The target is a DUF3788 domain-containing protein from Enterococcus, or possibly one domain of it: MEWNDKFSRENQPEIADVTEYIGTKEWDKLYHELTEVIGAKPKLEHSRCSIPGWNMKFKKKGKNLCTAYPQAGQVQVLIIANQQYQTEIEAVIATSDERIQKAYEKYDFFNGGKWLIFDINDEEILADALKLIQFRLL

The starting design is a 67-residue minibinder: MPLYDVYISAKKLDDKGNYLVSILIIDRKGRKKFKERIATDDELQDVVAGYMRLAQRGIVNLTLIQN

Folding the sequences together gives this model.
């Protein structure tokens, strides 16, 4: 069942529902790292402006560190790589998974950042994603 | 699975954070769809990300137009 079919705008999921729908160890670890280690606050918001669905935003100090898009059995994330730290970010990209390198190269800078969209489907991509998220805290 | 190329431009309309977002979607047969909408600062990220996700396997071109 598609995510928005299960949880419509009028039927907001609980955080536990998101965890169950995704159902991966990588999501459990990402959520733990963002909330318990980094101290970001999760917030569910229903997309009103594009493809409909409940998305989870992780905010700290007024900054959105990443956005998670739940899918059946996996999660897609958006991380915006701030152009201010382009040199440091590119050093991380150069040693990251090829899928992340391709995402970085696919998109031009827009509004002061590169918009990286990729799936979190193993521990290596998860570790790379967490490194990139740290730049949002600077 | 459909492959789309997506060209997104956002033109700042005023000093109050309103943007005209123009989206051109091109399928593999070259058929074009054009969409426009007004978006606020708060909405802009979600609008742009939504169309980027639609064209995940195609070309994505993003342009910000300053007045």
């Amino acid at each position: 069942m598609e995510w928005n079919d299960k949880f419509s705008r009028e039927n907001q999921p609980e955080i536990a529902d998101v965890t169950e729908y995704i159902g991966t160890k990588e999501w459990d670890k990402l959520y733990h790292e963002l909330t318990e280690v980094i101290g970001a606050k999760p917030k569910l918001e229903h997309s009103r402006c594009s493809i409909p669905g409940w998305n989870m935003k992780f905010k700290k100090k007024g900054k959105n560190l990443c956005t998670a898009y739940p899918q059946a059995g996996q999660v897609q994330v958006l991380i915006i790589a701030n152009q201010q730290y382009q040199t440091e970010i590119e050093a991380v990209i150069a040693t990251s998974d090829e899928r992340i390198q391709k995402a970085y190269e696919k998109y031009d800078f827009f509004n002061g950042g590169k918009w990286l969209i990729f799936d979190i489907n193993d521990e290596e991509i998860l570790a790379d994603a967490l490194k990139l998220i740290q730049f949002r805290l600077l | 699975m459909p492959l789309y190329d997506v060209y997104i431009s956002a033109k700042k309309l005023d000093d109050k954070g309103n943007y005209l977002v123009s989206i051109l979607i091109i399928d593999r047969k070259g058929r074009k769809k054009f969409k426009e909408r007004i978006a606020t600062d708060d909405e802009l990220q979600d609008v742009v990300a939504g169309y980027m996700r639609l064209a995940q396997r195609g070309i994505v071109n993003l342009t910000l137009i300053q007045n």

The site is a face of target strands carrying Tyr69, Leu78, Ile80, Trp115 and Ile117, along with charged Glu45 and Lys57. One bordering loop presents Cys49, Ser50 and Ile51, and another Tyr107, Phe110 and Asn111. The binder lays its helix across the strands and brings a strand of its own against the second loop. All structures and binding effects here come from computer modelling, with nothing measured.

The first design puts serine in place of the binder's Gln56. The predicted consequence is preserved binding. This helix position hydrogen-bonds to the target's Lys106 through the backbone both before and after, which probably explains why a shorter side chain serves. The starting design remains the current lead.

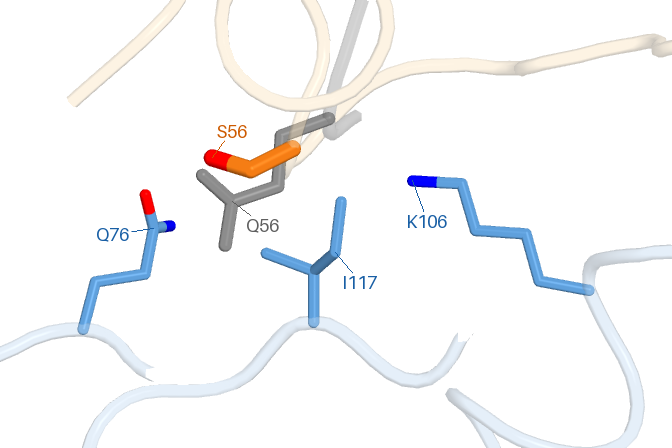
Serine in place of Gln56 near the target's Gln76, Lys106 and Ile117, with the old side chain gray, the new one orange and target residues blue. The close-ups each come from a single predicted structure, whose polar contacts are dashed; a bond that most other predictions lack is treated as absent in the text.

For a design with isoleucine in place of Met52 and alanine in place of Gly58, we'd expect binding on par with the current lead's. Isoleucine meets the same target residues as methionine, Tyr107, Trp115 and Ile117, suggesting that this hydrophobic patch accepts either shape. Binder loop position 58 gives up only a marginal contact. Neither swap is kept.

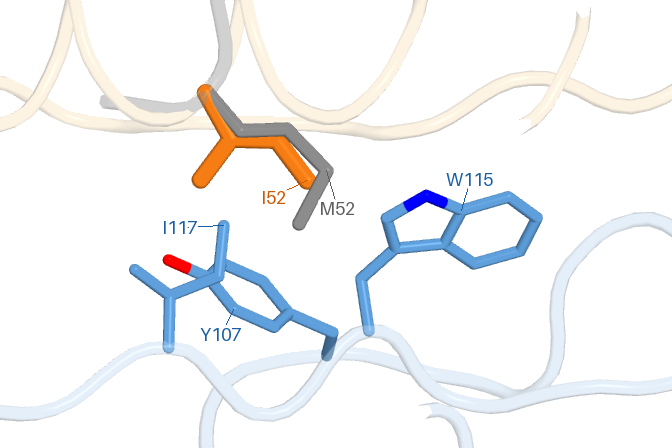
Isoleucine in place of Met52, with the target's Tyr107, Trp115 and Ile117.

When isoleucine is introduced in place of Ala10 and asparagine in place of Leu54, the predicted complex is far weaker. No reliable pose emerges, and both swaps are dropped. The original residues only graze the target, at Phe110 and Ile51 respectively, so their contacts explain little. Asparagine is a poor helix former and might unsettle the binder, but either swap could be responsible.

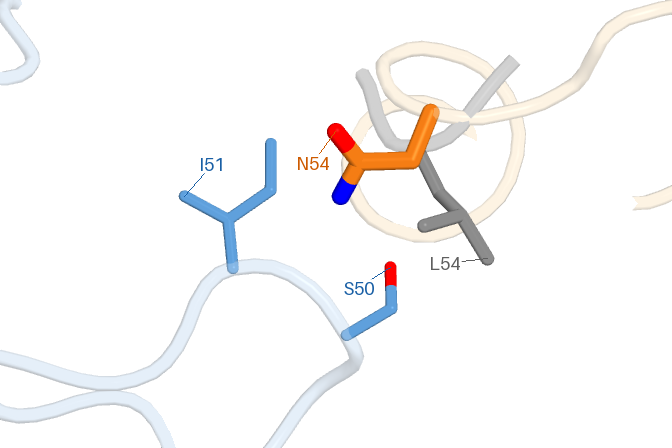
Asparagine in place of Leu54, with the target's Ser50 and Ile51.

Once valine stands in place of Ala49, and tryptophan in place of both Gly58 and Thr63, the design is predicted to bind far more weakly. The model cannot place it with confidence. Of the three original residues, only Ala49 rests firmly on the target, at Trp115. Branched valine could fit badly in the helix, or two bulky rings could disturb the fold. The current lead stands.

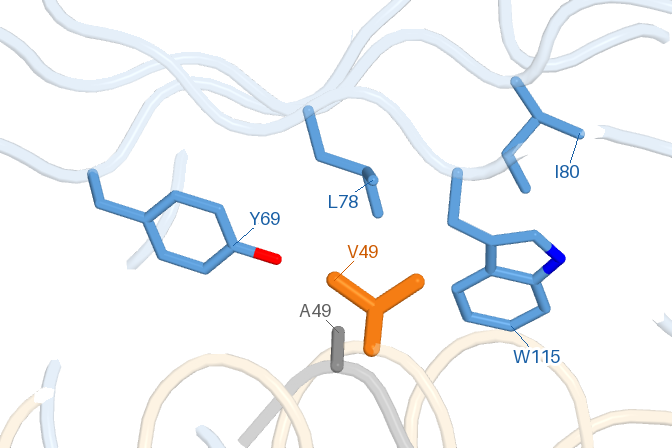
Valine in place of Ala49, laid onto the earlier pose, with the target's Tyr69, Leu78, Ile80 and Trp115.

Valine in place of Ile23, together with methionine in place of Ala49, greatly strengthens predicted binding. Binder position 23 has no lasting target contact either way. Where alanine met the target's Trp115, flexible methionine reaches Tyr69, Gln76, Leu78 and Ile117, a largely hydrophobic surface. The pose also shifts, bringing the binder's Ala10 and Tyr19 against the target's Phe110 and Asn111. The gain could stem from the added packing or the new seating, and neither swap is isolated. This design becomes the current lead.

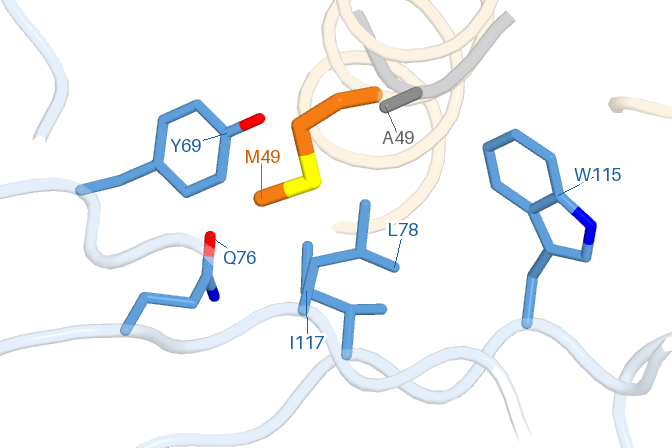
Methionine in place of Ala49, with the target's Tyr69, Gln76, Leu78, Trp115 and Ile117.

With glutamate in place of both Gln56 and Gln66, we'd expect binding far weaker than the current lead's. The design has no dependable pose and is set aside. In the shifted arrangement, Gln56 hydrogen-bonds to the target's Gln76 and lies against Ile117, while Gln66 rests on the target's Phe109. Glutamate lacks the amide's hydrogen-bond donor and brings charge beside nonpolar groups, which could be costly at either position.

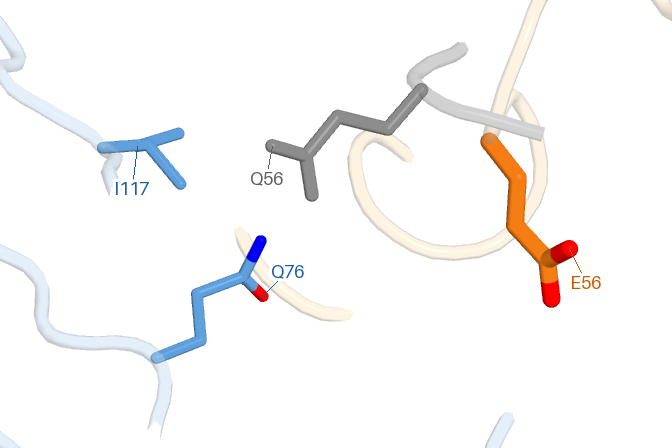
Glutamate in place of Gln56, with the target's Gln76 and Ile117.

When methionine is introduced in place of Arg53, the modelled complex is tighter. Arginine touched only the target's Ile51, whereas methionine adds Pro52 and Tyr69. An uncharged, flexible chain seems better suited to these nonpolar surfaces. Elsewhere, the binder's Glu43 gains a salt bridge to the target's Arg48. This swap acts alone, so it earns the credit and joins the current lead.

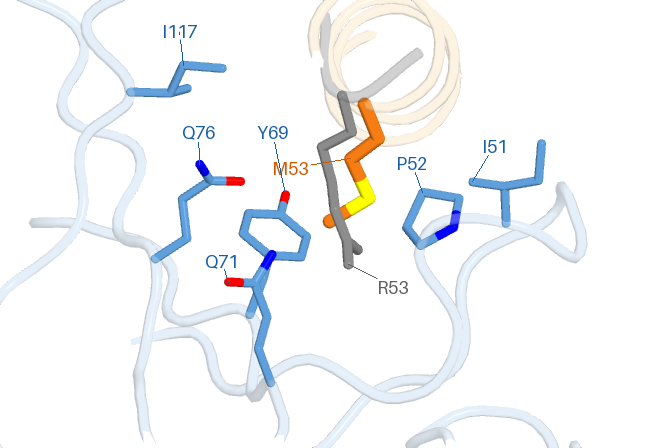
Methionine in place of Arg53, with the target's Ile51, Pro52, Tyr69 and Gln76.

Once methionine stands in place of Leu54, the design is predicted to bind neither more nor less tightly. Leucine lay against the target's Ile51, and methionine finds no consistent partner, so that contact appears dispensable. The current lead keeps leucine.

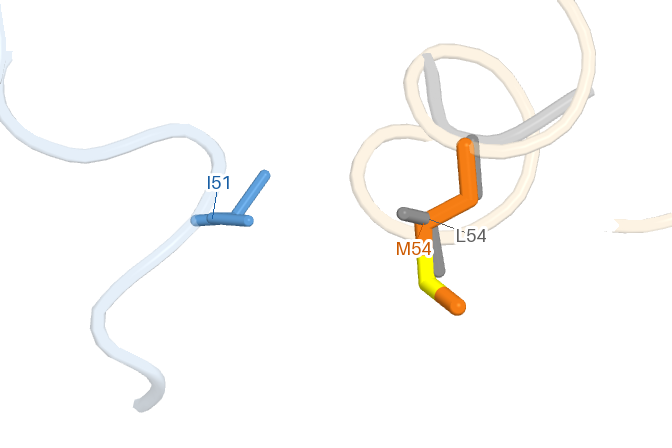
Methionine in place of Leu54, with the target's Ile51.

The next design has arginine in place of Ala10, alanine in place of Met49 and asparagine in place of Gln66. The predicted consequence is strengthened binding. Arg10 retains the contact with the target's Phe110 and adds packing and a hydrogen bond at Asn111. Asn66 extends from the target's Phe109 to Phe110 and hydrogen-bonds to the backbone of Asn111. Ala49 lets go of the target's Ile117 but keeps Tyr69, while the binder's Asp46 gains hydrogen bonds to the target's Asn55 and Tyr69.

The new polar contacts plausibly help, though the three swaps share the credit. Methionine at 49 is evidently not essential in this setting. All three pass into the current lead.

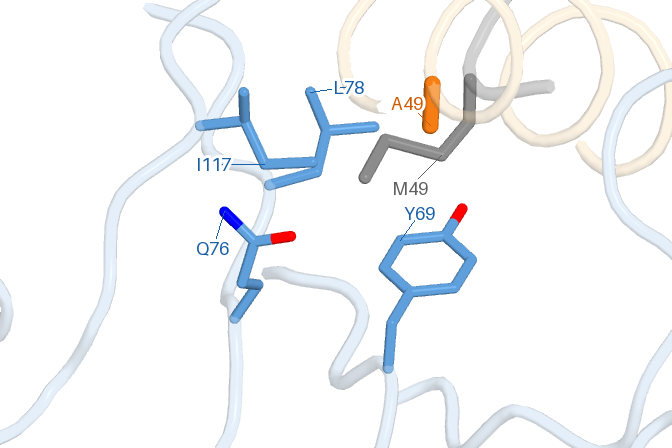
Alanine in place of Met49, with the target's Tyr69, Gln76, Leu78 and Ile117.

For a design with phenylalanine in place of Leu44, methionine in place of Tyr51 and leucine in place of Ala55, we'd expect much weaker binding than the current lead's. Phe44 settles on the target's Phe110 and Trp115, which leucine only brushed. However, binder position 51 loses its backbone hydrogen bond to the target's Ser50, and Leu55 remains at the fringe of Tyr107. The binder's Arg10 and Tyr19 also lose their hydrogen bond and packing, respectively, at the target's Asn111. The new ring may displace that loop's partners. None of the swaps is kept.

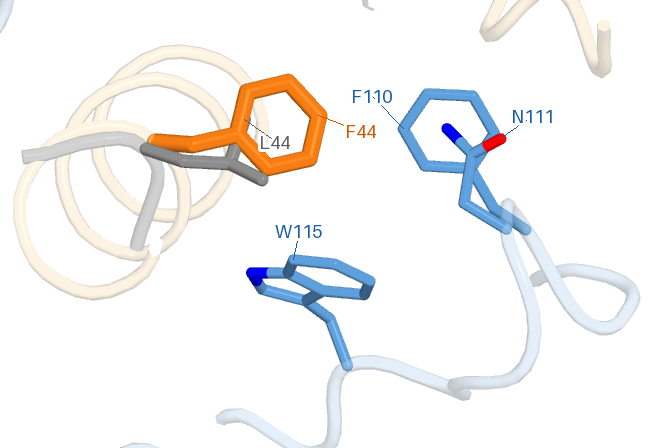
Phenylalanine in place of Leu44, with the target's Phe110, Asn111 and Trp115.

When tyrosine is introduced in place of Arg10, asparagine in place of Asp42 and leucine in place of Val47, the predicted complex is about as tight as before. Tyr10 still covers the target's Phe110 and Asn111, now hydrogen-bonding to the latter's backbone. Asn42 turns a like-charge encounter with the target's Glu45 into a hydrogen bond but forfeits a salt bridge to Lys59, perhaps an even trade. Leu47 repeats valine's contacts with the target's Cys49 and Ser50. The current lead is unchanged.

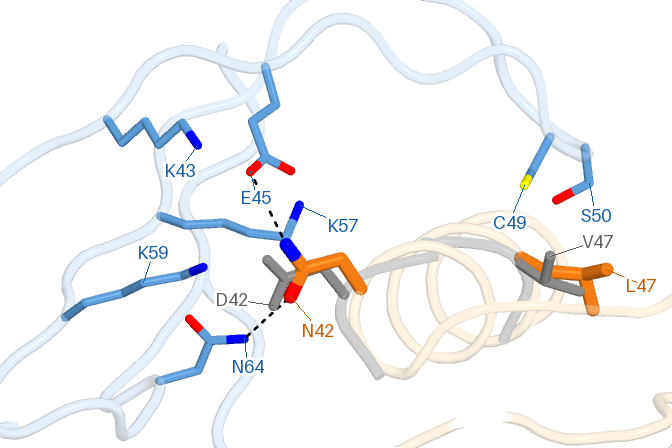
Asparagine in place of Asp42 and leucine in place of Val47, with the target's Glu45, Cys49, Ser50, Lys57 and Lys59.

Once phenylalanine stands in place of Ile8, the design is expected to bind about as well as the current lead. The ring presses on the target's Phe110, which isoleucine scarcely reached, but the binder's Tyr51 loses its hold on the target's Ser50. The changes may cancel, and the swap is left behind.

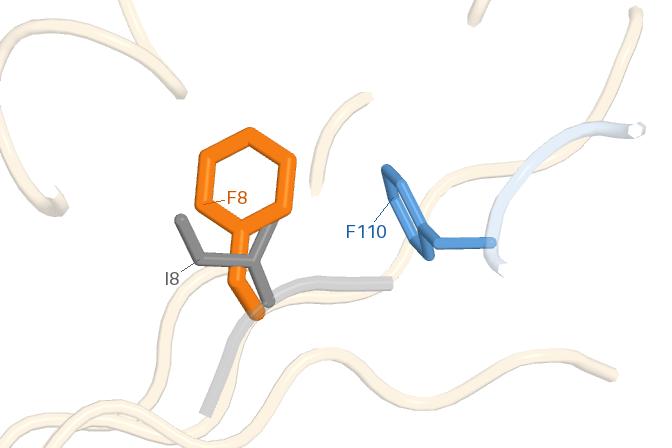
Phenylalanine in place of Ile8, with the target's Phe110.

Histidine in place of Asp46, together with leucine in place of Met52, sharply weakens predicted binding. Histidine keeps the hydrogen bond to the target's Tyr69 but loses aspartate's bond to Asn55 and its salt bridge to Lys57. Leucine still meets the target's Tyr107, Trp115 and Ile117 but falls short of Leu78 and Leu116. Isoleucine's earlier tolerance at 52 casts suspicion on histidine, though that came before the pose shifted. Both swaps are discarded.

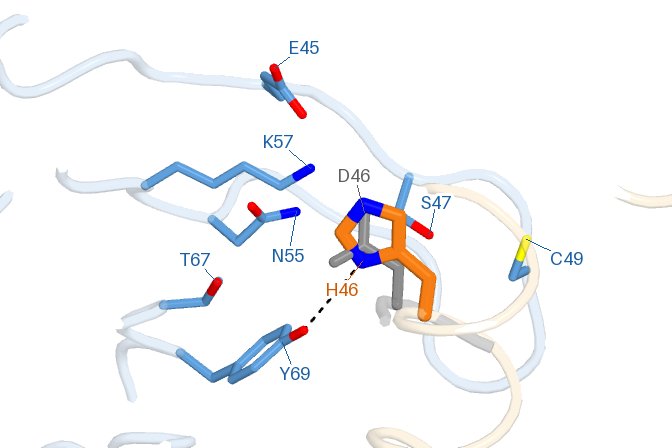
Histidine in place of Asp46, with the target's Glu45, Asn55, Lys57 and Tyr69.

With phenylalanine in place of Leu64, we'd expect binding comparable to the current lead's. Both side chains on this binder strand lie against the target's Tyr107 and Phe110. The larger ring finds no new partner, and the binder's Asn66 loses its packing on the same loop, so the extra bulk seems to buy nothing. Leucine stays.

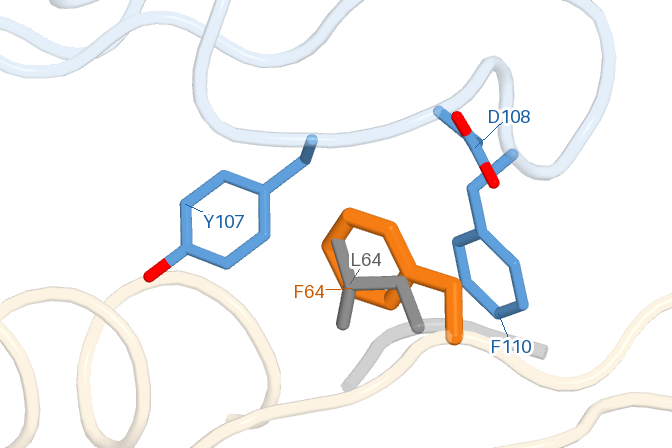
Phenylalanine in place of Leu64, with the target's Tyr107 and Phe110.

When histidine is introduced in place of Arg10, glutamate in place of Met52 and proline in place of Leu54, the predicted complex is much weaker. No trustworthy pose is found, and the current lead holds. Glutamate would put a charge in the hydrophobic patch around the target's Trp115 and Ile117, and proline tends to break helices. Histidine may also fail to reproduce arginine's bond to the target's Asn111. These possibilities cannot be separated.

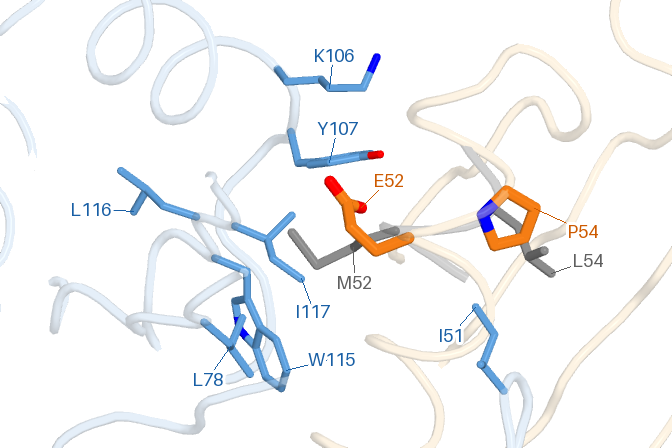
Glutamate in place of Met52 and proline in place of Leu54, laid onto the earlier pose, with the target's Ile51, Tyr107, Trp115 and Ile117.

Once asparagine stands in place of Ala49, the design is predicted to bind far more weakly. Alanine simply rested on the target's Tyr69, whereas asparagine hydrogen-bonds to it and touches Leu78. Meanwhile, the binder's Asp46 loses its bond to the target's Asn55. Since both alanine and methionine appear here in leading designs, polarity is a likelier problem than size: the amide may be costly to bury and may disturb its neighbour's bonds. The swap is rejected.

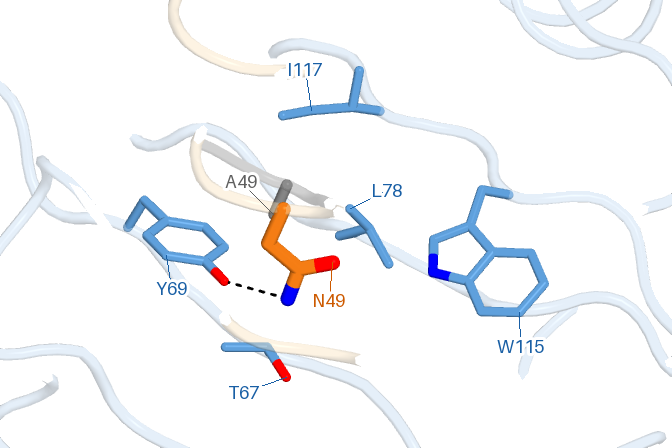
Asparagine in place of Ala49, with the target's Tyr69, Leu78, Trp115 and Ile117.

The best design overall carries Arg10, Val23, Met53 and Asn66, with position 49 back at alanine. It has a confidently modelled interface and is predicted to bind far better than the start: MPLYDVYISRKKLDDKGNYLVSVLIIDRKGRKKFKERIATDDELQDVVAGYMMLAQRGIVNLTLINN

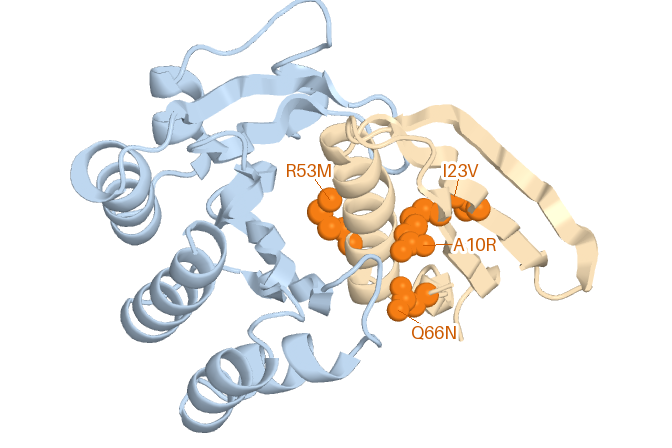
The final complex, with the target pale blue, the binder pale orange and the side chains that differ from the start as orange spheres.

The predictions favor a binder helix with a nonpolar middle. That means alanine or methionine at 49 over the target's Tyr69, methionine at 52 against Tyr107, Trp115 and Ile117, and methionine rather than arginine at 53 beside Ile51 and Tyr69. Around this core, the favored design keeps Asp46 for the target's Lys57, Asn55 and Tyr69, and neutral Gln56 for the target's Gln76. At the target's aromatic loop, leucine suffices at binder position 64, while arginine or tyrosine at 10 and asparagine at 66 combine packing with hydrogen bonds to Asn111.

The clearest thing to avoid is asparagine at binder position 49. Glutamate at 52, 56 or 66, histidine at 46 and poor helix formers at 54 are also suspect, though each appears only alongside other swaps. Extra aromatic bulk against the target's Phe110 brings no predicted gain.